# Nanobody variants against an Enterobacteriaceae molecular chaperone

Target, a molecular chaperone from Enterobacteriaceae (possibly a single domain): KLFYRPKAILPEKYSRWDNQLVLHKVSGGYRVENPTPYYMTVIGITAAPGQAVAQGFQTVMVAPKSSAMVKSAQFATPHVTTINDFGGKPTLPFRCNGDVCRAEVPKS

Starting nanobody (numbered sequentially along the chain): EVQLQASGGGLVQPGGSLRLSCAASGITSSIHITSWYRQAPGKQREVVATIASFGGTRYQDSVEGRFTISRDMAKNTVYLQMNSLKPEDTAVYFCNAMTIPGQFGEYWGQGTQVTVSS

Co-folded model of the target and the binder:
Amino acid sequence: KLFYRPKAILPEKYSRWDNQLVLHKVSGGYRVENPTPYYMTVIGITAAPGQAVAQGFQTVMVAPKSSAMVKSAQFATPHVTTINDFGGKPTLPFRCNGDVCRAEVPKS
Amino acid sequence: EVQLQASGGGLVQPGGSLRLSCAASGITSSIHITSWYRQAPGKQREVVATIASFGGTRYQDSVEGRFTISRDMAKNTVYLQMNSLKPEDTAVYFCNAMTIPGQFGEYWGQGTQVTVSS
């Protein structure tokens, strides 16, 4: 255990929470579920790594323990780009089983 | 569009202090995150400190406790106060701003050289 994040105390710690997001396919894009205690900002959803985000994609800040609609084309393997605590822009592939997509766990 | 001007670099002895400034112009109301990066010769550019529009801050472990990022909203300027400077802090320092309302945008300033040497 490397960190502790109580809701009543606001020292923000550096962490990676993008792998906990869940995408639900819905009409017009995805409902992005954020089960973490932190805001998660989605800046892109693409079909492949390194692909440019579609023109007109609107960023969405998903509140803690909530979900939000993200307008997007739907992809077989959506690649979700978020902003991390350092302003980095990591991209993760999500694997879909039916309408529910979860981050792929890296094997190496 | 946003334009960033970084300044405040210079030559300083170990243990000394400098304050860097990153002045923003253009459509600055959409800036959500401002960061300072640095790049030493032969090394990759690395993030040093980050400040969100509503005041949250983050620091690289090697500078925490020595560096302070702050923002003057009236001047559209973000500062990096660098205290207890060490030779390993020698680098070109760059500011970066991200705009988030609407479409995402990212902008970089020109670098300002910081040299810590006796």

All structures and changes in binding below were predicted by computation, not measured.

## 1. Glu106Phe

Glu106Phe weakened the predicted interaction. In the starting design, Glu106 in CDR3 formed a salt bridge with the target's Lys89. The variant had no reliable pose, plausibly because phenylalanine cannot replace that charge pairing, and it was dropped.

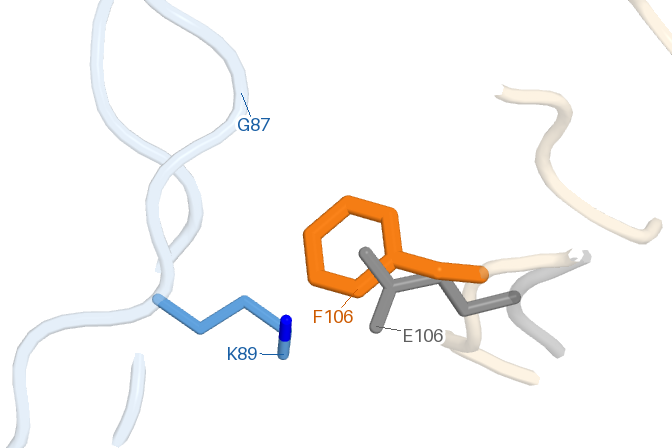
Glu106Phe overlaid on the earlier pose, with the old side chain gray, the new one orange and target Gly87 and Lys89 blue. Only one of the repeated predictions is pictured each time, with dashes for its possible hydrogen bonds; a bond that most other predictions lack is treated as absent in the text.

## 2. His32Tyr/Tyr59Asp/Glu106Ser

With His32Tyr/Tyr59Asp/Glu106Ser, predicted binding fell below that of the starting design. His32 in CDR1 had rested against target Met61, and Tyr59 in CDR2 had grazed target Phe86. No dependable pose emerged. Giving up the Lys89 salt bridge again was a likely cost, though the swaps could not be separated.

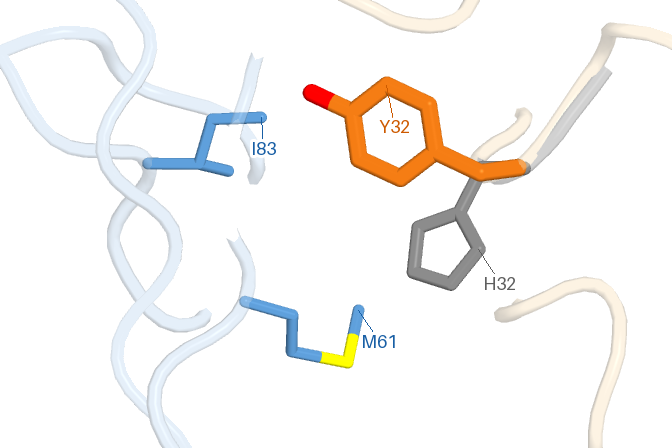
His32Tyr overlaid on the earlier pose, near target Met61 and Ile83.

## 3. Ile100Asn

The computed effect of Ile100Asn was unfavorable. Ile100 in CDR3 had lain against the target's Thr41 and Ile83. The variant could not be placed with confidence, which suggests that a polar amide suits this largely nonpolar surface poorly.

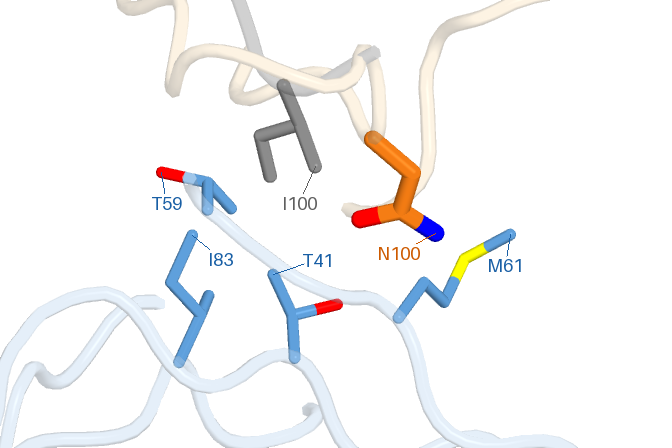
Ile100Asn with target Thr41, Thr59, Met61 and Ile83.

## 4. Tyr59Val/Gly102Arg

Introducing Tyr59Val/Gly102Arg impaired predicted binding. Tyr59 had made only light contact, but Gly102 in CDR3 had hydrogen-bonded through its backbone to target Thr59. The new pose was uncertain. A side chain at 102 may disturb that close backbone approach, although Val59 could also have contributed.

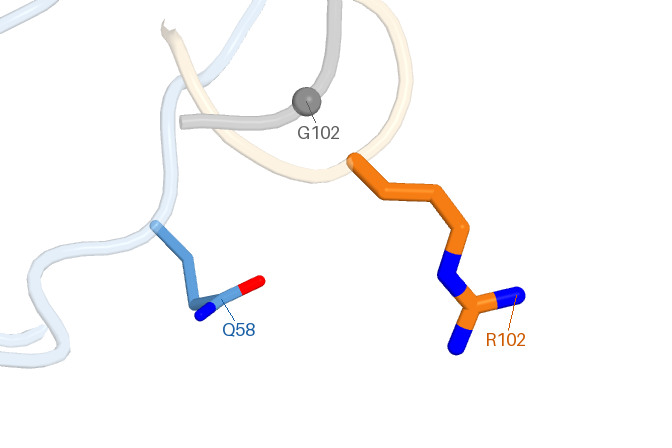
Gly102Arg beside target Gln58.

## 5. Ile33Val/Gly102Ser

The Ile33Val/Gly102Ser variant was predicted to engage the target less strongly than the starting design. Ile33 in CDR1 had just reached target Ile83, and valine is shorter. Even a small serine might restrict the backbone shape that glycine allows at 102. With no trustworthy pose, neither explanation could be confirmed.

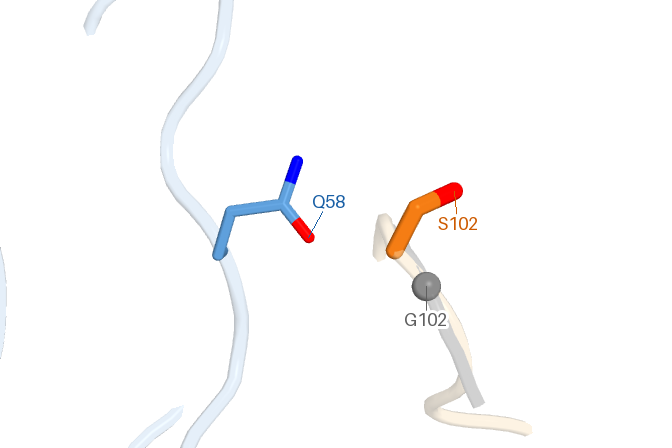
Gly102Ser beside target Gln58.

## 6. Ile33Met/Ile100Val/Phe104Arg

In the model, Ile33Met/Ile100Val/Phe104Arg left the nanobody worse at binding. Phe104 in CDR3 had covered the target's Ile43, Ile83 and Lys89. Arginine would bring positive charge to a greasy patch beside a lysine, while valine would trim the contact at 100. The variant lacked a reliable pose, and no single swap could be blamed.

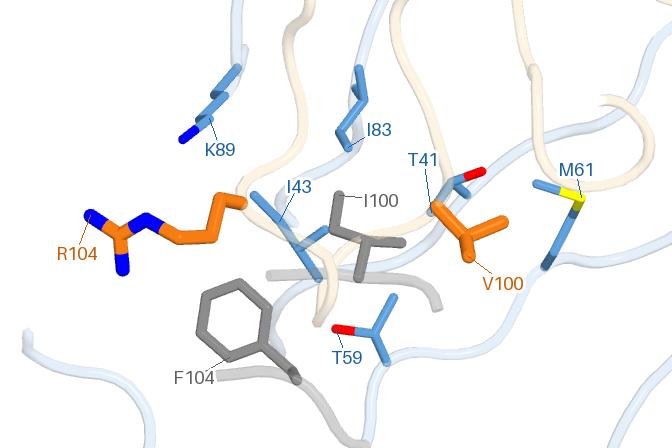
Ile100Val and Phe104Arg with target Thr41, Ile43, Ile83 and Lys89.

## 7. Ala52Lys/Met98Glu

Ala52Lys/Met98Glu weakened the modelled interaction. Ala52 in CDR2 had no consistent contact, whereas Met98 in CDR3 had nestled against target Ile83, Gly87 and Lys89. No convincing pose was found. Burying a carboxylate there may have been costly despite the nearby lysine, but this variant did not isolate that swap.

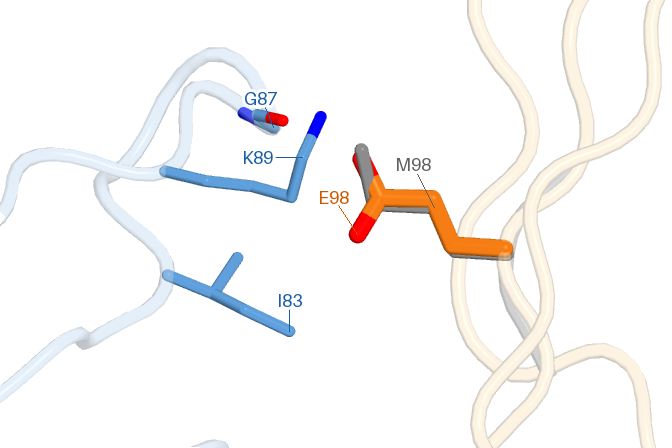
Met98Glu overlaid on the earlier pose, with target Ile83, Gly87 and Lys89.

## 8. Met98Tyr

Predicted binding also deteriorated with Met98Tyr alone, and the pose was again uncertain. Methionine is slim and flexible, so a rigid ring probably fitted less well into the space bounded by the target's Ile83, Gly87 and Lys89.

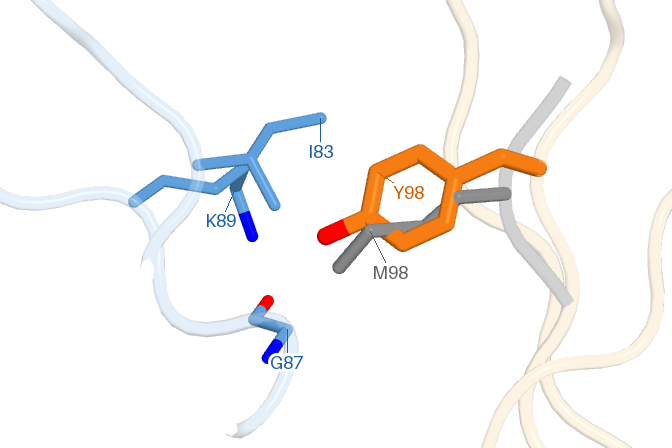
Met98Tyr overlaid on the earlier pose, with target Ile83, Gly87 and Lys89.

## 9. Phe104Leu

Phe104Leu was unfavorable for predicted binding. Leucine kept the position hydrophobic, yet the variant did not dock reliably. The broad face of the phenyl ring may be needed to span target Ile43, Ile83 and Lys89.

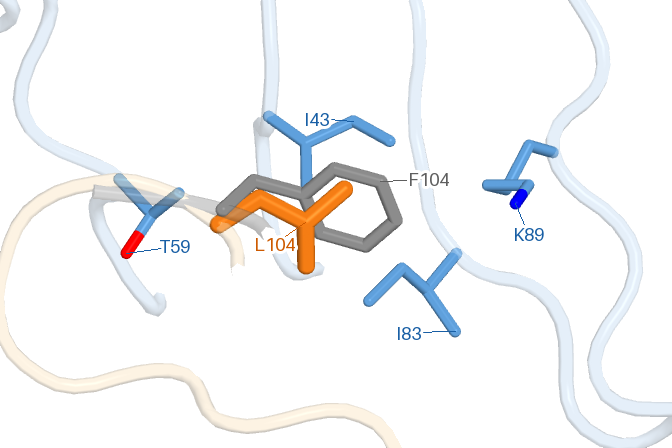
Phe104Leu with target Ile43, Thr59, Ile83 and Lys89.

## 10. Arg58Lys/Tyr59Arg/Gly102Tyr

When Arg58Lys/Tyr59Arg/Gly102Tyr was introduced, computed binding declined. Arg58 in CDR2 had lain against target Tyr14, Asp85 and Phe86 and formed a salt bridge with Asp85. Lysine retains the charge but lacks the flat guanidinium group. Gly102 and Tyr59 were also replaced and the pose was unresolved, so the cause remained open. The starting design was still unchanged.

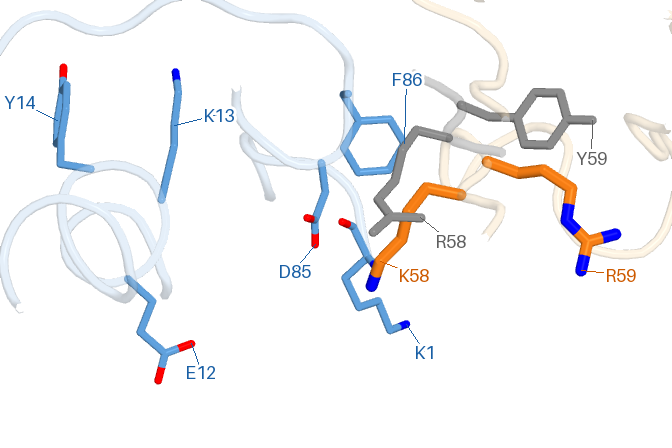
Arg58Lys and Tyr59Arg with target Lys13, Tyr14, Asp85 and Phe86.

## 11. Ile33Met

The Ile33Met variant was predicted to engage the target more strongly than the starting design, and became the best design so far. Where isoleucine had only brushed target Ile83, the longer methionine settled against it. The pose shifted too: the nanobody's Ile100 moved from target Ile83 to Thr59, and its Gln103 gained a hydrogen bond to the backbone of target Gly56. The benefit may have come from this reseating as much as from methionine's own contact.

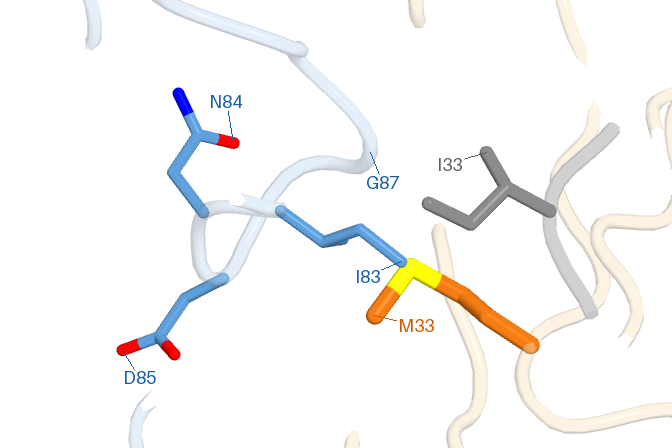
Ile33Met with target Ile83, Asn84, Asp85 and Gly87.

## 12. Pro101Ala/Gln103Glu

In the model, Pro101Ala/Gln103Glu left the nanobody far better at binding, and both CDR3 swaps were carried forward. Ala101 skimmed target Thr59 as proline had. Glu103 kept the hydrogen bond to the backbone of target Gly56 and also pressed against that residue. Removing proline may have relaxed the loop, but the modest contact changes did not explain so large a gain, and neither swap was tested alone.

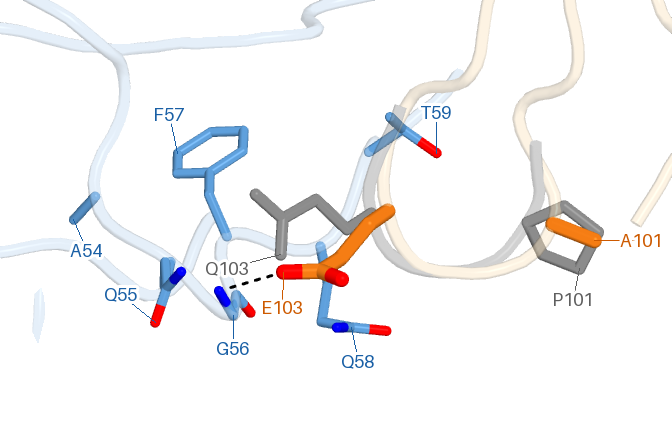
Pro101Ala and Gln103Glu with target Gly56, Phe57, Gln58 and Thr59.

## 13. His32Tyr

His32Tyr strengthened the predicted interaction and was kept. In the best design so far, His32 had only lightly touched target Thr41, Met61 and Ile83, whereas the larger tyrosine ring sat firmly against Ile83. Elsewhere, the nanobody's Arg58 gained a hydrogen bond to the backbone of target Pro11, and its framework Asp61 gained one to target Tyr14. This suggests that the other swaps, or the different background, accounted for the decline in variant 2.

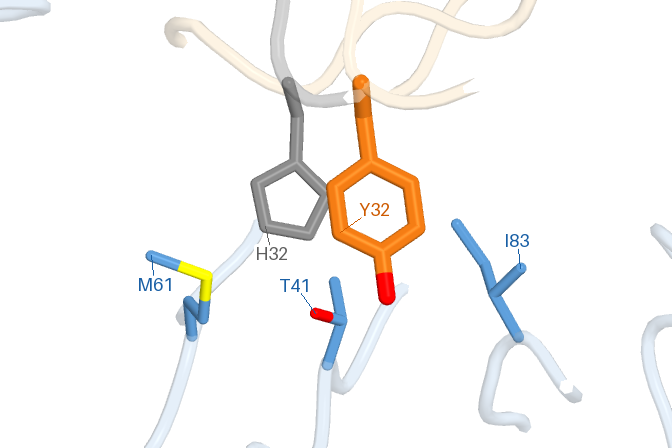
His32Tyr with target Thr41, Met61 and Ile83.

## 14. Ala52Lys

With Ala52Lys, predicted binding held about steady, and the swap was not adopted. Unlike alanine, lysine reached the target's Asp85 and formed a salt bridge. However, the pose shifted, Met33 left target Ile83, and the hydrogen bonds from Arg58 to target Pro11 and from Asp61 to target Tyr14 disappeared. Gains and losses seem to have cancelled.

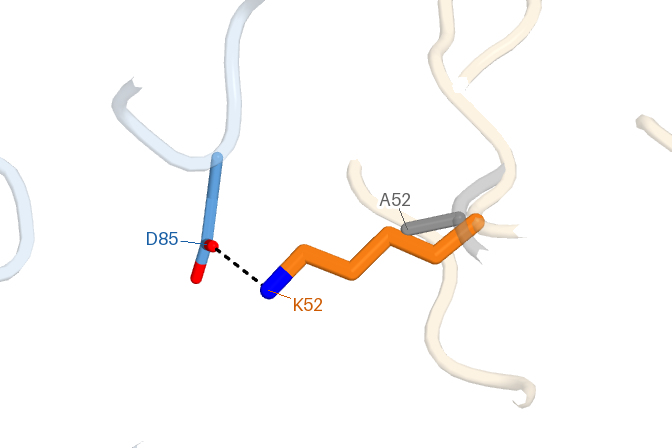
Ala52Lys and target Asp85, with the old nanobody overlaid on the new pose.

## 15. Ser53Arg/Met98Trp/Ala101Gly

The computed effect of Ser53Arg/Met98Trp/Ala101Gly was strongly unfavorable, and the variant was dropped. Ser53 in CDR2 had been in faint contact with target Arg5, as had Ala101 with target Thr59. No credible pose remained. Tryptophan probably crowded Met98's niche, much as tyrosine may have, though repulsion from Arg5 or a floppier CDR3 could also have mattered.

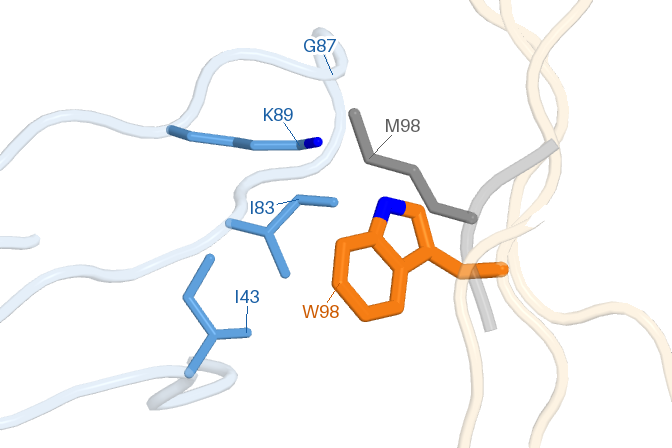
Met98Trp with target Ile43, Ile83, Gly87 and Lys89.

## 16. Phe54Asn

Introducing Phe54Asn sharply impaired predicted binding, so it was not kept. Phe54 in CDR2 had rested on the target's Pro6, Tyr39 and Met61. The variant had no dependable pose, probably because a small polar amide cannot cover that hydrophobic patch.

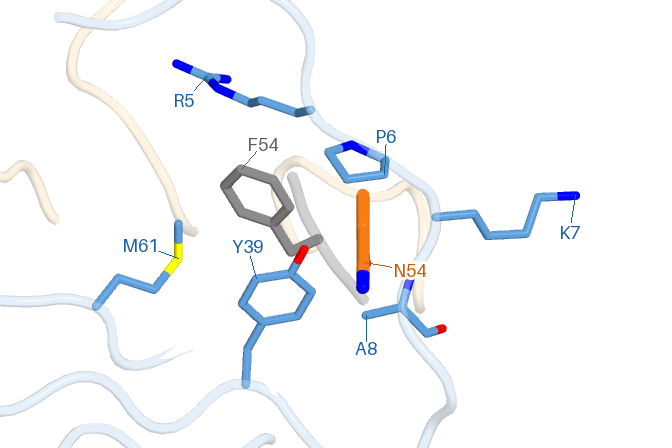
Phe54Asn overlaid on the earlier pose, with target Pro6, Tyr39 and Met61.

## 17. Ala52Lys/Thr57Ala/Tyr59Phe

The Ala52Lys/Thr57Ala/Tyr59Phe variant was predicted to engage the target more strongly than the best design so far, and replaced it. Lys52 again paired with target Asp85, with the same losses at Met33, Arg58 and Asp61 as in variant 14. Position 57 had no steady contact before or after. Tyr59 had hydrogen-bonded through its backbone to target Lys13, while Phe59 merely grazed target Phe86. Since Ala52Lys alone was neutral, one or both of the other CDR2 swaps presumably tipped the balance, but the contacts did not show how.

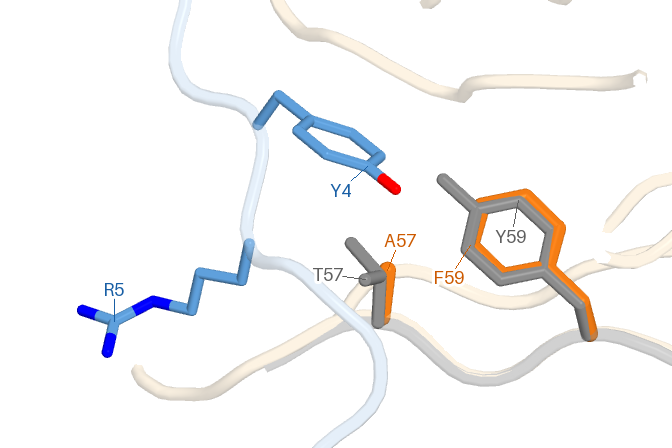
Tyr59Phe and Thr57Ala with target Tyr4 and Arg5, the old nanobody overlaid on the new pose.

## 18. Glu103Tyr

In the model, Glu103Tyr left the nanobody worse at binding, and it was discarded. Glu103 had sat against target Gly56 and hydrogen-bonded to its backbone. Tyrosine lost that hold and only skimmed target Phe57 and Thr59, while Ile100 stopped packing against Thr59. The ring appeared to be a poor substitute for a well-placed hydrogen-bonding group.

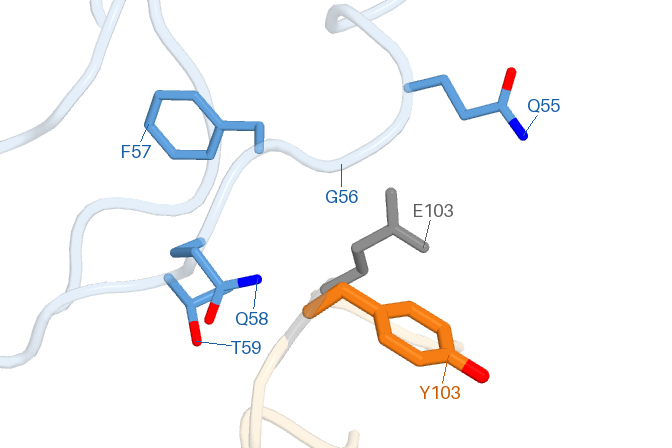
Glu103Tyr with target Gly56, Phe57, Gln58 and Thr59.

## Final design

Variant 17 was the best overall, with a confidently modelled interface and far better predicted binding than the start. It carried His32Tyr/Ile33Met/Ala52Lys/Thr57Ala/Tyr59Phe/Pro101Ala/Gln103Glu.

Final sequence: EVQLQASGGGLVQPGGSLRLSCAASGITSSIYMTSWYRQAPGKQREVVATIKSFGGARFQDSVEGRFTISRDMAKNTVYLQMNSLKPEDTAVYFCNAMTIAGEFGEYWGQGTQVTVSS

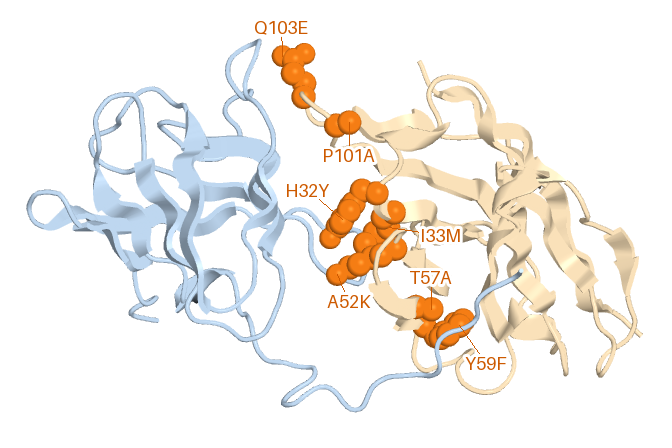
The final complex, with the target pale blue, the nanobody pale orange and side chains that differ from the start as orange spheres.

## What the target wants from a binder

The predictions favored nonpolar cover over the target's Thr41, Ile43 and Ile83, with a flexible Met98, an aliphatic Ile100 and an aromatic Phe104 on the nanobody. Tyr32 added packing against target Ile83 and a hydrogen bond to Thr41. Methionine was favored at 33, where it ended up against target Asp85, and Phe54 appeared important for the patch around target Tyr39.

Around this core, the modelled interface paired charges: Lys52 and Arg58 with target Asp85, Asp61 with target Lys13, and Glu106 with target Lys89. The nanobody's Val47, Thr50 and Arg58 lay against target Phe86. In CDR3, the backbone at Ile100 and Gly102 bonded to target Thr59, and Glu103 bonded to the backbone of target Gly56.

The predictions argued against asparagine at 54 or 100, rings at 98 or 103, a smaller side chain at 104 and loss of the acid at 106. Replacing Gly102, or putting charge at 98 or 104, also fared poorly, though these were only tried alongside other swaps. An added salt bridge did not by itself improve predicted binding when other contacts were lost with it.